Target, polyketide cyclase from Bacilli: MKFSFEVEAELTPQQIWPYYAEVNNWYKWEDDLQQISLDGQFKTGTVGKMTLAGQPPMNFTLTSVKDNEHFTDETTIPGVGTISFHHELKDLGTKTRIRHSIEFTPTDRKENVEDSRFLAGIFSDVPAAVFALIEAVR

Starting antibody Fv, numbered sequentially along each chain: VH: QITLKESGPTLVKPTQTLTLTCTFSGFSFSTDMAVISWIRQPPGKALEWLASILFSDDKLNNPSLKSRLTVTKDTSKNQVVLTMTNMDPVDTATYYCARGRLEGFFLTELDVWGQGTLVTVSS VL: DIQMTQSPSSLSTSVGDRVTITCRASQGIDILLAWYQQKPGKAPKLLIYAADKLHSGVASRFSGSGSGTDFTFTISSLQPEDVATYFCQQNYDMQLTFGQGTKLEIK

A model of the two together, with the target as the first chain:
């Protein structure tokens, strides 16, 4: 199950990408972020740790990274499922399409309506984060 | 006010199946991202987790008891049901249901407990 | 699974004394540890969550500390109503495990 939000902005992928690849820039567009670290370079397979407001630290893995094009970070809830956070940039010439998506995959069952409610709750902050990203780059 | 209450038989015979119901009020299973856990305590002994069910219908069972346990929910009745097969005198315990929540990506601590029900397994 | 080992198993002390109970996890659980009080014939009651946070309505004489594998629960000045069994519990994963408990009595 996957929810997506996208907009077009008058920015280049090269202008936006440092705000993904340099994880200390995530503070500028992730409102609830209290701490973040990455255990290596911003590339596929690298593990990181983040703390969101009011929550314990959680591990994430960069499962896909392509410079100036996209990246995905992934967190597993043991016995429940996996949440993937997709971030995509498409160069349209004078504009870039920015798409942020959240995908949930249950471990041992078919997806259901409760998954869509859970995911909608997590997704509710995504549009604001995309606009905060655009403002931070400008 | 959040409440949980266990109900079911207080006496079962060896080999019988135990069915316990946890009836809850004061929260929504879906809206509050609730997790209901079943925990037992033999007289004078430690607490043992049995099973949990999430609002999403994800189910977790203690691996040592996995083949004997079934947990289900009926959100229209505000109920969670535990079924435990092949009861033995060593299963004599007080059985509790308790509530946690899924906050973000984590299960919270158990902040509300039922009063418990003693189940005796005897001939 | 994550095993929780509590010490001591029982403790007898006087009103006004400082009480210390320890809990050790078989692997790192960060700060994801709770402490419960269970009075005779009653269900457990949450006292401490996230290793050191007091649950709402809990008296300030109760405290917790620790991270990783080693955790401590403290009663700064024992009161008569604190006679109970105390349990730690990890919530690092969905397979909840409890310490075996510490029975606290007054001399």
């Amino acid at each position: 199950m996957k929810f997506s939000f996208e907009v077009e902005a008058e920015l280049t992928p090269q202008q936006i990408w440092p705000y993904y690849a340099e994880v200390n820039n995530w503070y500028k567009w992730e409102d609830d972020l209290q701490q973040i670290s990455l255990d290596g370079q911003f590339k596929t397979g690298t593990v990181g740790k983040m703390t969101l407001a009011g929550q314990p630290p959680m591990n994430f893995t960069l499962t896909s990274v392509k410079d100036n094009e996209h990246f995905t970070d992934e967190t597993t809830i043991p016995g429940v499922g996996t949440i993937s956070f997709h971030h995509e940039l498409k160069d349209l010439g004078t504009k870039t399409r920015i798409r942020h998506s959240i995908e949930f995959t249950p471990t041992d069952r078919k997806e259901n309506v409760e998954d869509s409610r859970f995911l909608a709750g997590i997704f509710s902050d995504v549009p604001a984060a995309v606009f905060a990203l655009i403002e931070a780059v400008r | 006010q959040i409440t949980l209450k266990e109900s079911g038989p207080t006496l079962v015979k060896p080999t019988q199946t135990l069915t316990l119901t946890c009836t809850f009020s004061g929260f929504s299973f879906s809206t509050d991202m609730a997790v209901i856990s079943w925990i037992r305590q033999p007289p004078g002994k430690a607490l043992e987790w049995l099973a949990s069910i999430l609002f999403s219908d994800d189910k977790l069972n203690n691996p040592s008891l996995k083949s004997r346990l079934t947990v289900t929910k009926d959100t229209s009745k505000n109920q969670v049901v535990l079924t435990m097969t092949n009861m033995d005198p060593v299963d004599t315990a007080t059985y509790y249901c308790a509530r946690g929540r899924l906050e973000g990506f984590f299960l919270t601590e158990l902040d509300v407990w039922g009063q418990g029900t003693l189940v005796t397994v005897s001939s | 699974d994550i095993q929780m080992t509590q010490s001591p198993s029982s403790l007898s002390t006087s009103v006004g004394d400082r009480v210390t109970i320890t809990c050790r996890a078989s692997q790192g659980i960060d700060i994801l540890l709770a402490w419960y009080q269970q009075k005779p014939g009653k269900a457990p009651k949450l006292l401490i969550y996230a290793a050191d946070k007091l649950h709402s309505g809990v008296a300030s004489r109760f405290s917790g500390s620790g991270s990783g594998t080693d955790f401590t629960f403290t009663i700064s000045s024992l009161q008569p109503e604190d006679v109970a069994t105390y349990f730690c519990q990890q919530n690092y994963d969905m397979q909840l495990t409890f310490g075996q408990g510490t029975k606290l009595e007054i001399k």

All structures and effects on binding here are computed rather than measured, and reflect how a structure prediction model judges the interface.

Problem: What does heavy-chain S56R, in CDR-H2, do to the starting design, the first baseline?

Solution: It gives a large predicted loss. Arginine keeps serine's backbone hydrogen bond to target N112, packs against target E114, D115 and F118, and forms a salt bridge with D115. It also brings its positive charge near target R109. Its bulk, perhaps with that repulsion, seems to outweigh the added contacts.

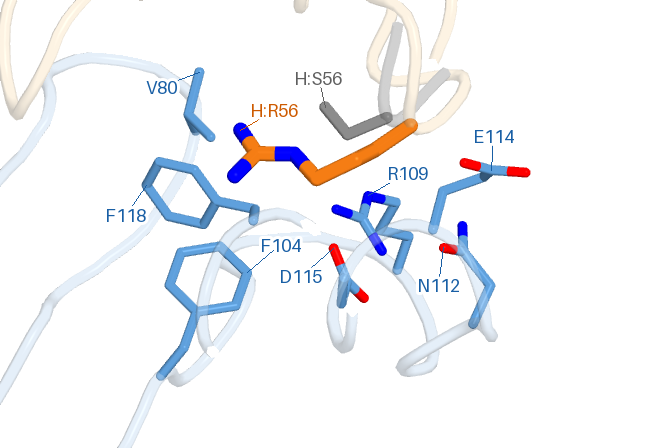
Heavy-chain S56R, with the old side chain gray, the new one orange, and target residues including R109, N112 and D115 blue. Only one of the repeated predictions is pictured each time, with dashes for its possible hydrogen bonds; the description keeps to bonds found in a majority of the models.

Problem: How does heavy-chain D58E, in the same loop, fare?

Solution: Computed binding goes down. Glutamate preserves the salt bridge with target R109 but gives up aspartate's contact with target V80. The longer acid may fit less well, even though heavy-chain S56 gains a hydrogen bond to R109 and heavy-chain F105 reaches target L52.

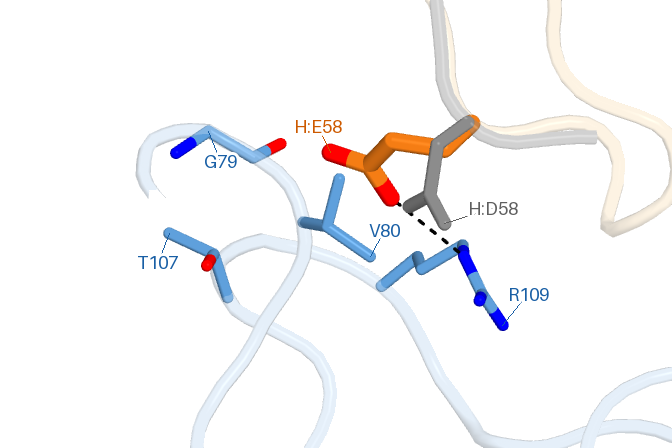
Heavy-chain D58E beside target V80 and R109.

Problem: What follows from heavy-chain M33F, in CDR-H1?

Solution: Predicted affinity rises, and this mutant becomes the baseline. Methionine and phenylalanine both rest against R117 and F118 on a target helix. Since the partners are unchanged, the benefit may come from shape: a flat, rigid ring can suit an aromatic neighbor and an arginine better than a flexible chain does.

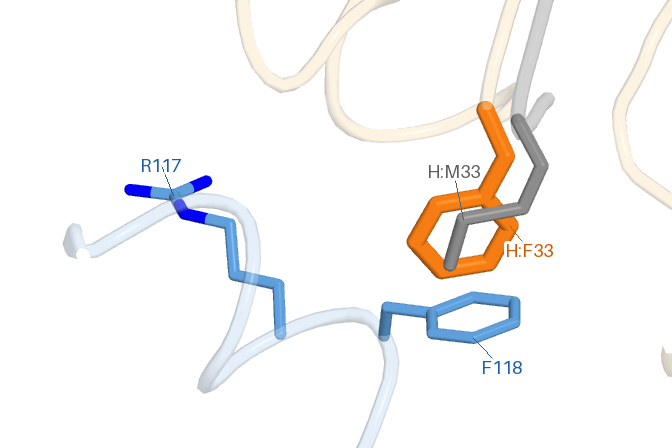
Heavy-chain M33F with target R117 and F118.

Problem: With F33 in place, what is the effect of heavy-chain S30N?

Solution: Computed binding is about level, so the baseline keeps serine. This CDR-H1 residue only grazes target E114 and R117, whereas asparagine settles against E114. Heavy-chain F105 also meets target T75, and light-chain D30 pairs with target K49, but these additions bring no clear advantage.

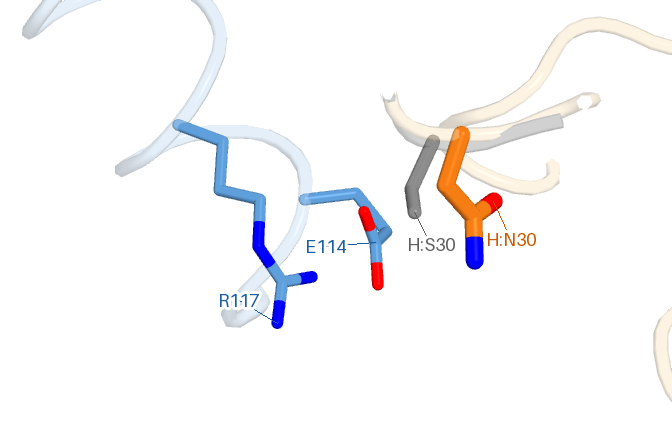
Heavy-chain S30N near target E114 and R117.

Problem: How does the calculation treat light-chain D30W, in CDR-L1?

Solution: It is strongly disfavored. Aspartate lies against target P57 in the baseline, while the mutant cannot be placed on the target reliably. A large indole may be hard to accommodate here, but there are no trustworthy new contacts to explain the result.

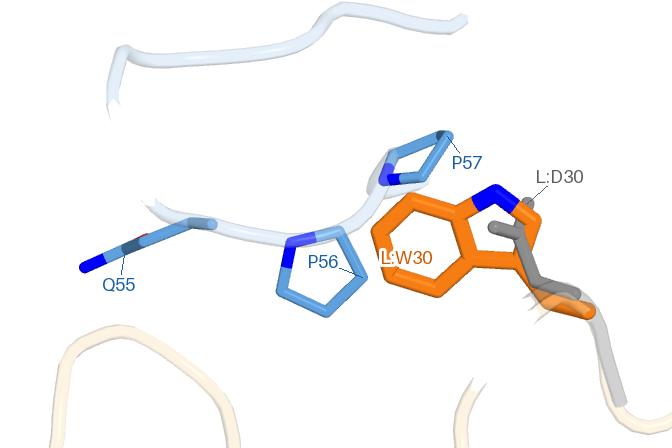
Light-chain D30W, laid onto the earlier design's pose, with target Q55, P56 and P57.

Problem: What happens with heavy-chain S56F?

Solution: Predicted affinity falls sharply. The backbone hydrogen bond to target N112 survives, another forms to target R109, and the ring contacts target V80, F104, R109, E114 and F118. However, neighboring heavy-chain F55 loses its contact with E114. As with arginine, a large side chain seems to crowd a site that suits serine.

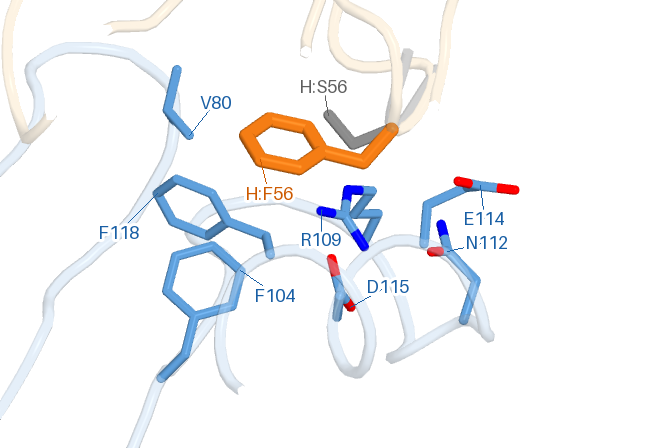
Heavy-chain S56F among target V80, F104, R109, N112, E114 and F118.

Problem: Where does heavy-chain D58S leave the design?

Solution: It brings a predicted gain and joins F33 in the baseline. Aspartate touches target V80 and forms a salt bridge with target R109, but also sits near the negative target D108. Serine instead hydrogen-bonds to R109, as heavy-chain S56 now does too. A small neutral group plausibly holds the arginine without repelling D108, which glutamate's charge would not allow.

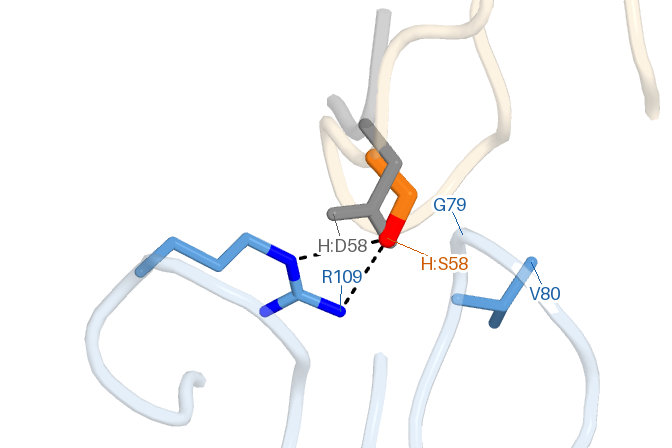
Heavy-chain D58S with target G79, V80 and R109.

Problem: What does heavy-chain L60I, in CDR-H2, do?

Solution: Predicted affinity is essentially unchanged, and leucine stays. Both isomers lie against G79 in a target loop, so this contact appears indifferent to where the side chain branches.

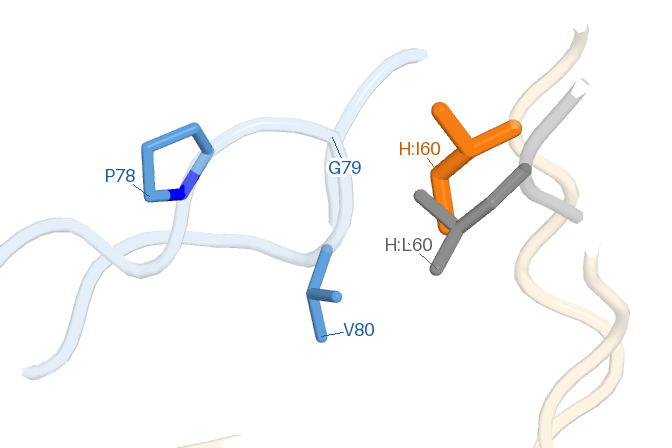
Heavy-chain L60I next to target P78, G79 and V80.

Problem: How does heavy-chain G104V, in CDR-H3, compare with the baseline?

Solution: The calculation has no clear preference, so glycine remains. Glycine makes only glancing contact with target Q55, I77 and F118. Valine packs against target Q55 and I122, but heavy-chain F105 loses target I77, and the two effects may cancel.

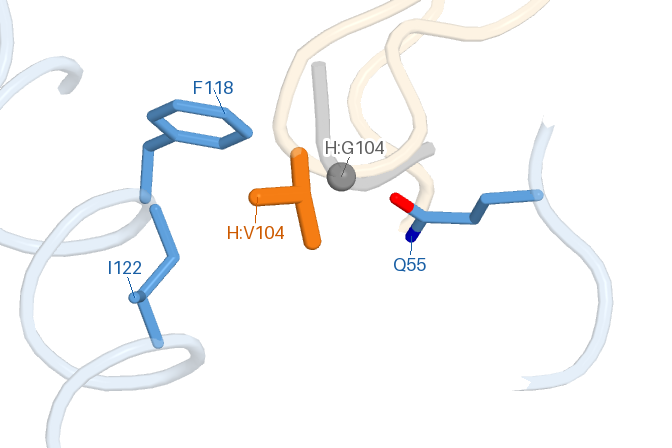
Heavy-chain G104V with target Q55, F118 and I122.

Problem: What comes of heavy-chain F55L, in CDR-H2?

Solution: Computed binding goes down steeply. Phenylalanine contacts target E114 and F118, while leucine reaches only E114. Heavy-chain F33 also loses target R117 and F118, suggesting that the ring at 55 supports a shared aromatic patch. New contacts from heavy-chain S58 to target V80 and light-chain M94 to target I77 do not compensate.

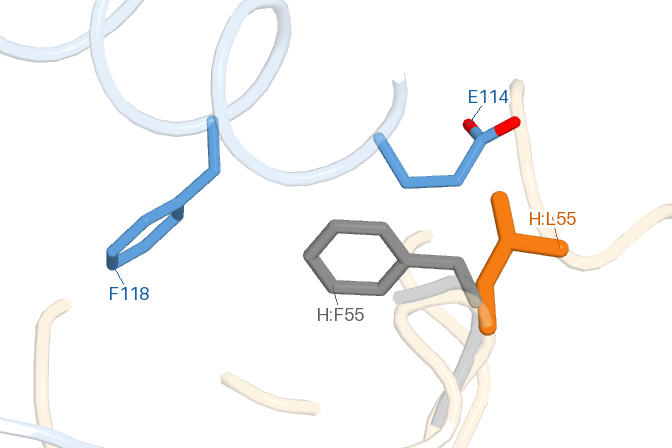
Heavy-chain F55L beside target E114 and F118.

Problem: And what of heavy-chain F55R?

Solution: This too is a large predicted loss. Arginine forms a salt bridge with target E114, but gives up target F118 and approaches the positive target R117. Heavy-chain F105 loses target F85, while light-chain M94 gains target I77. Both mutations at 55 forfeit F118, which points to the value of ring-to-ring packing.

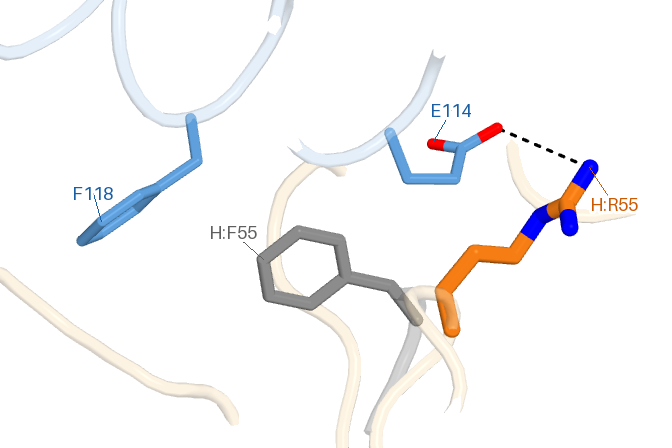
Heavy-chain F55R beside target E114 and F118.

Problem: What does reversing a charge with light-chain D30K do?

Solution: Predicted affinity is lower. Lysine packs against target P57, which aspartate only brushes in this baseline, so that contact does not explain the loss. Aspartate pairs with target K49 in some of the models, hinting that an acid suits this spot better than lysine or tryptophan.

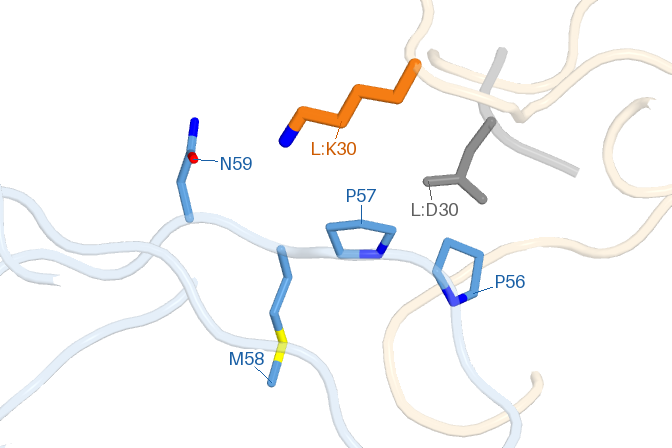
Light-chain D30K with target P56, P57, M58 and N59.

Problem: How does heavy-chain G104R fare?

Solution: It is favored by the calculation and enters the baseline. Where glycine hardly meets the target, arginine packs against target Q55 and forms a salt bridge with target D32. Elsewhere, heavy-chain S30 gains a hydrogen bond to target E114, and heavy-chain F105 loses target I77. Valine also reaches Q55 and costs that I77 contact, with no benefit, so the charge pair is the likely difference.

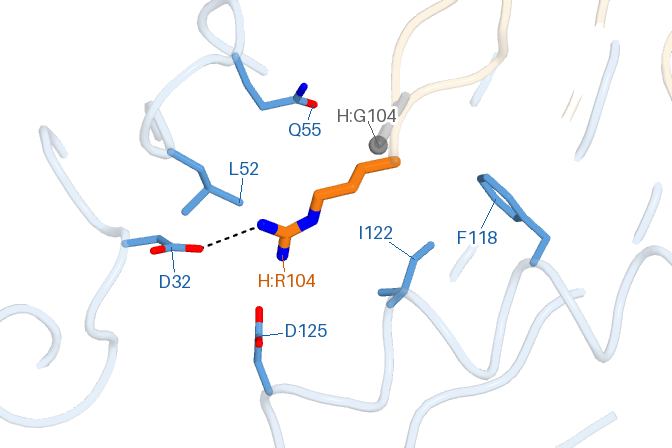
Heavy-chain G104R among target D32, L52, Q55, I122 and D125.

Problem: What is the effect of light-chain Q95L, in CDR-L3?

Solution: Computed binding holds about steady, and the mutation is not carried forward. Neither glutamine nor leucine makes a lasting contact with the target, which probably explains why polarity matters little here.

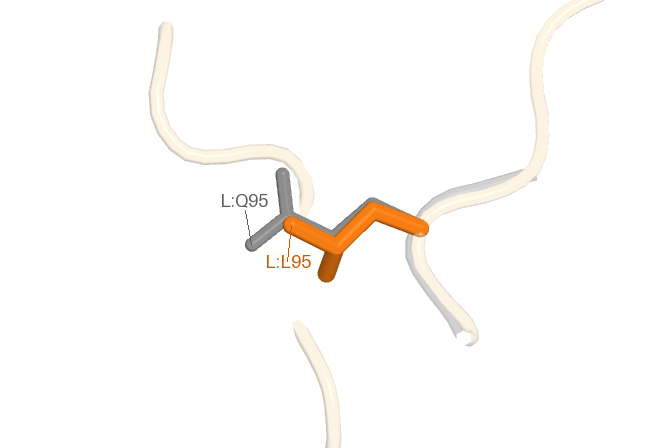
Light-chain Q95L, with no target residue close enough to draw.

Problem: What happens with heavy-chain E103D, in CDR-H3?

Solution: There is no clear predicted gain or loss, so glutamate stays. Glutamate skims target Q55, whereas the mutant makes a backbone hydrogen bond to it, and heavy-chain R104 adds a hydrogen bond to the backbone of target A53. These bonds may do little more than replace bonds to water.

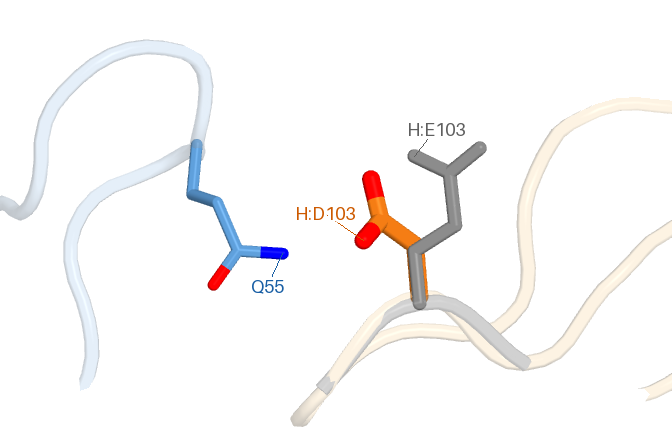
Heavy-chain E103D next to target Q55.

Problem: How does heavy-chain S56T compare with the baseline?

Solution: Predicted affinity falls, and serine is retained. Threonine keeps the hydrogen bond to target R109 and the backbone bond to target N112. It adds packing against target E114 and D115, and heavy-chain F105 regains target I77. The contacts alone do not explain the loss, but all three larger replacements are disfavored, suggesting limited room.

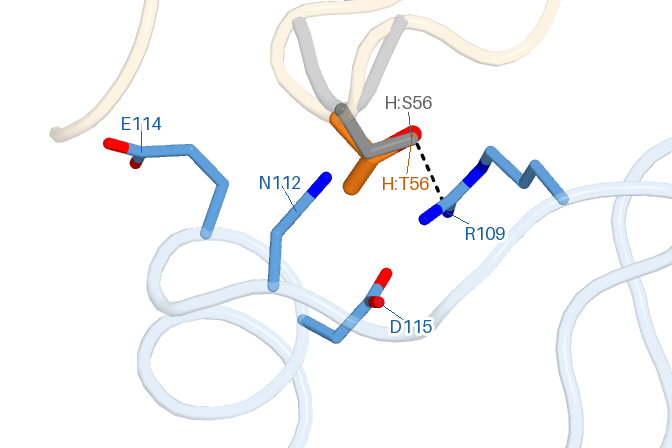
Heavy-chain S56T with target R109, N112, E114 and D115.

The best design overall carries heavy-chain M33F, D58S and G104R: VH: QITLKESGPTLVKPTQTLTLTCTFSGFSFSTDFAVISWIRQPPGKALEWLASILFSDSKLNNPSLKSRLTVTKDTSKNQVVLTMTNMDPVDTATYYCARGRLERFFLTELDVWGQGTLVTVSS VL: DIQMTQSPSSLSTSVGDRVTITCRASQGIDILLAWYQQKPGKAPKLLIYAADKLHSGVASRFSGSGSGTDFTFTISSLQPEDVATYFCQQNYDMQLTFGQGTKLEIK

Its predicted affinity is much higher than that of the starting design, and its interface is modelled with confidence.

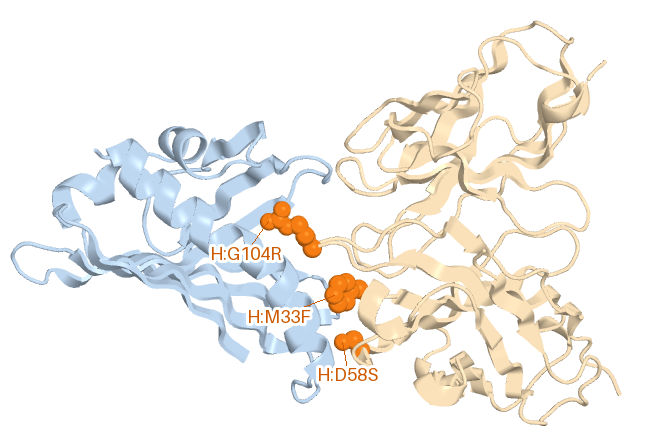
The final complex, with the target pale blue, the binder pale orange and the mutated side chains as orange spheres.

Against this target, the predictions favor aromatic rings at heavy-chain 33 and 55, covering the target helix at E114, R117 and F118, with heavy-chain S30 hydrogen-bonding to E114. They favor small hydroxyl side chains at heavy-chain 56 and 58 beside target R109, an arginine at heavy-chain 104 to reach target D32, and an acid at light-chain 30 near target K49.

Hydrophobic residues that these mutations leave untested carry much of the remaining modelled interface. Heavy-chain L102 meets target I77 and F118, and heavy-chain F105 meets target M58, T75, I83 and F85. Heavy-chain F106 and light-chain I31 and L32 gather around target P56.

The predictions argue against enlarging heavy-chain 56, placing an acid at heavy-chain 58, removing the ring at heavy-chain 55, or putting tryptophan or lysine at light-chain 30. Extra contacts alone are a poor guide to computed binding, since a side chain must also suit the available space and the surrounding charges.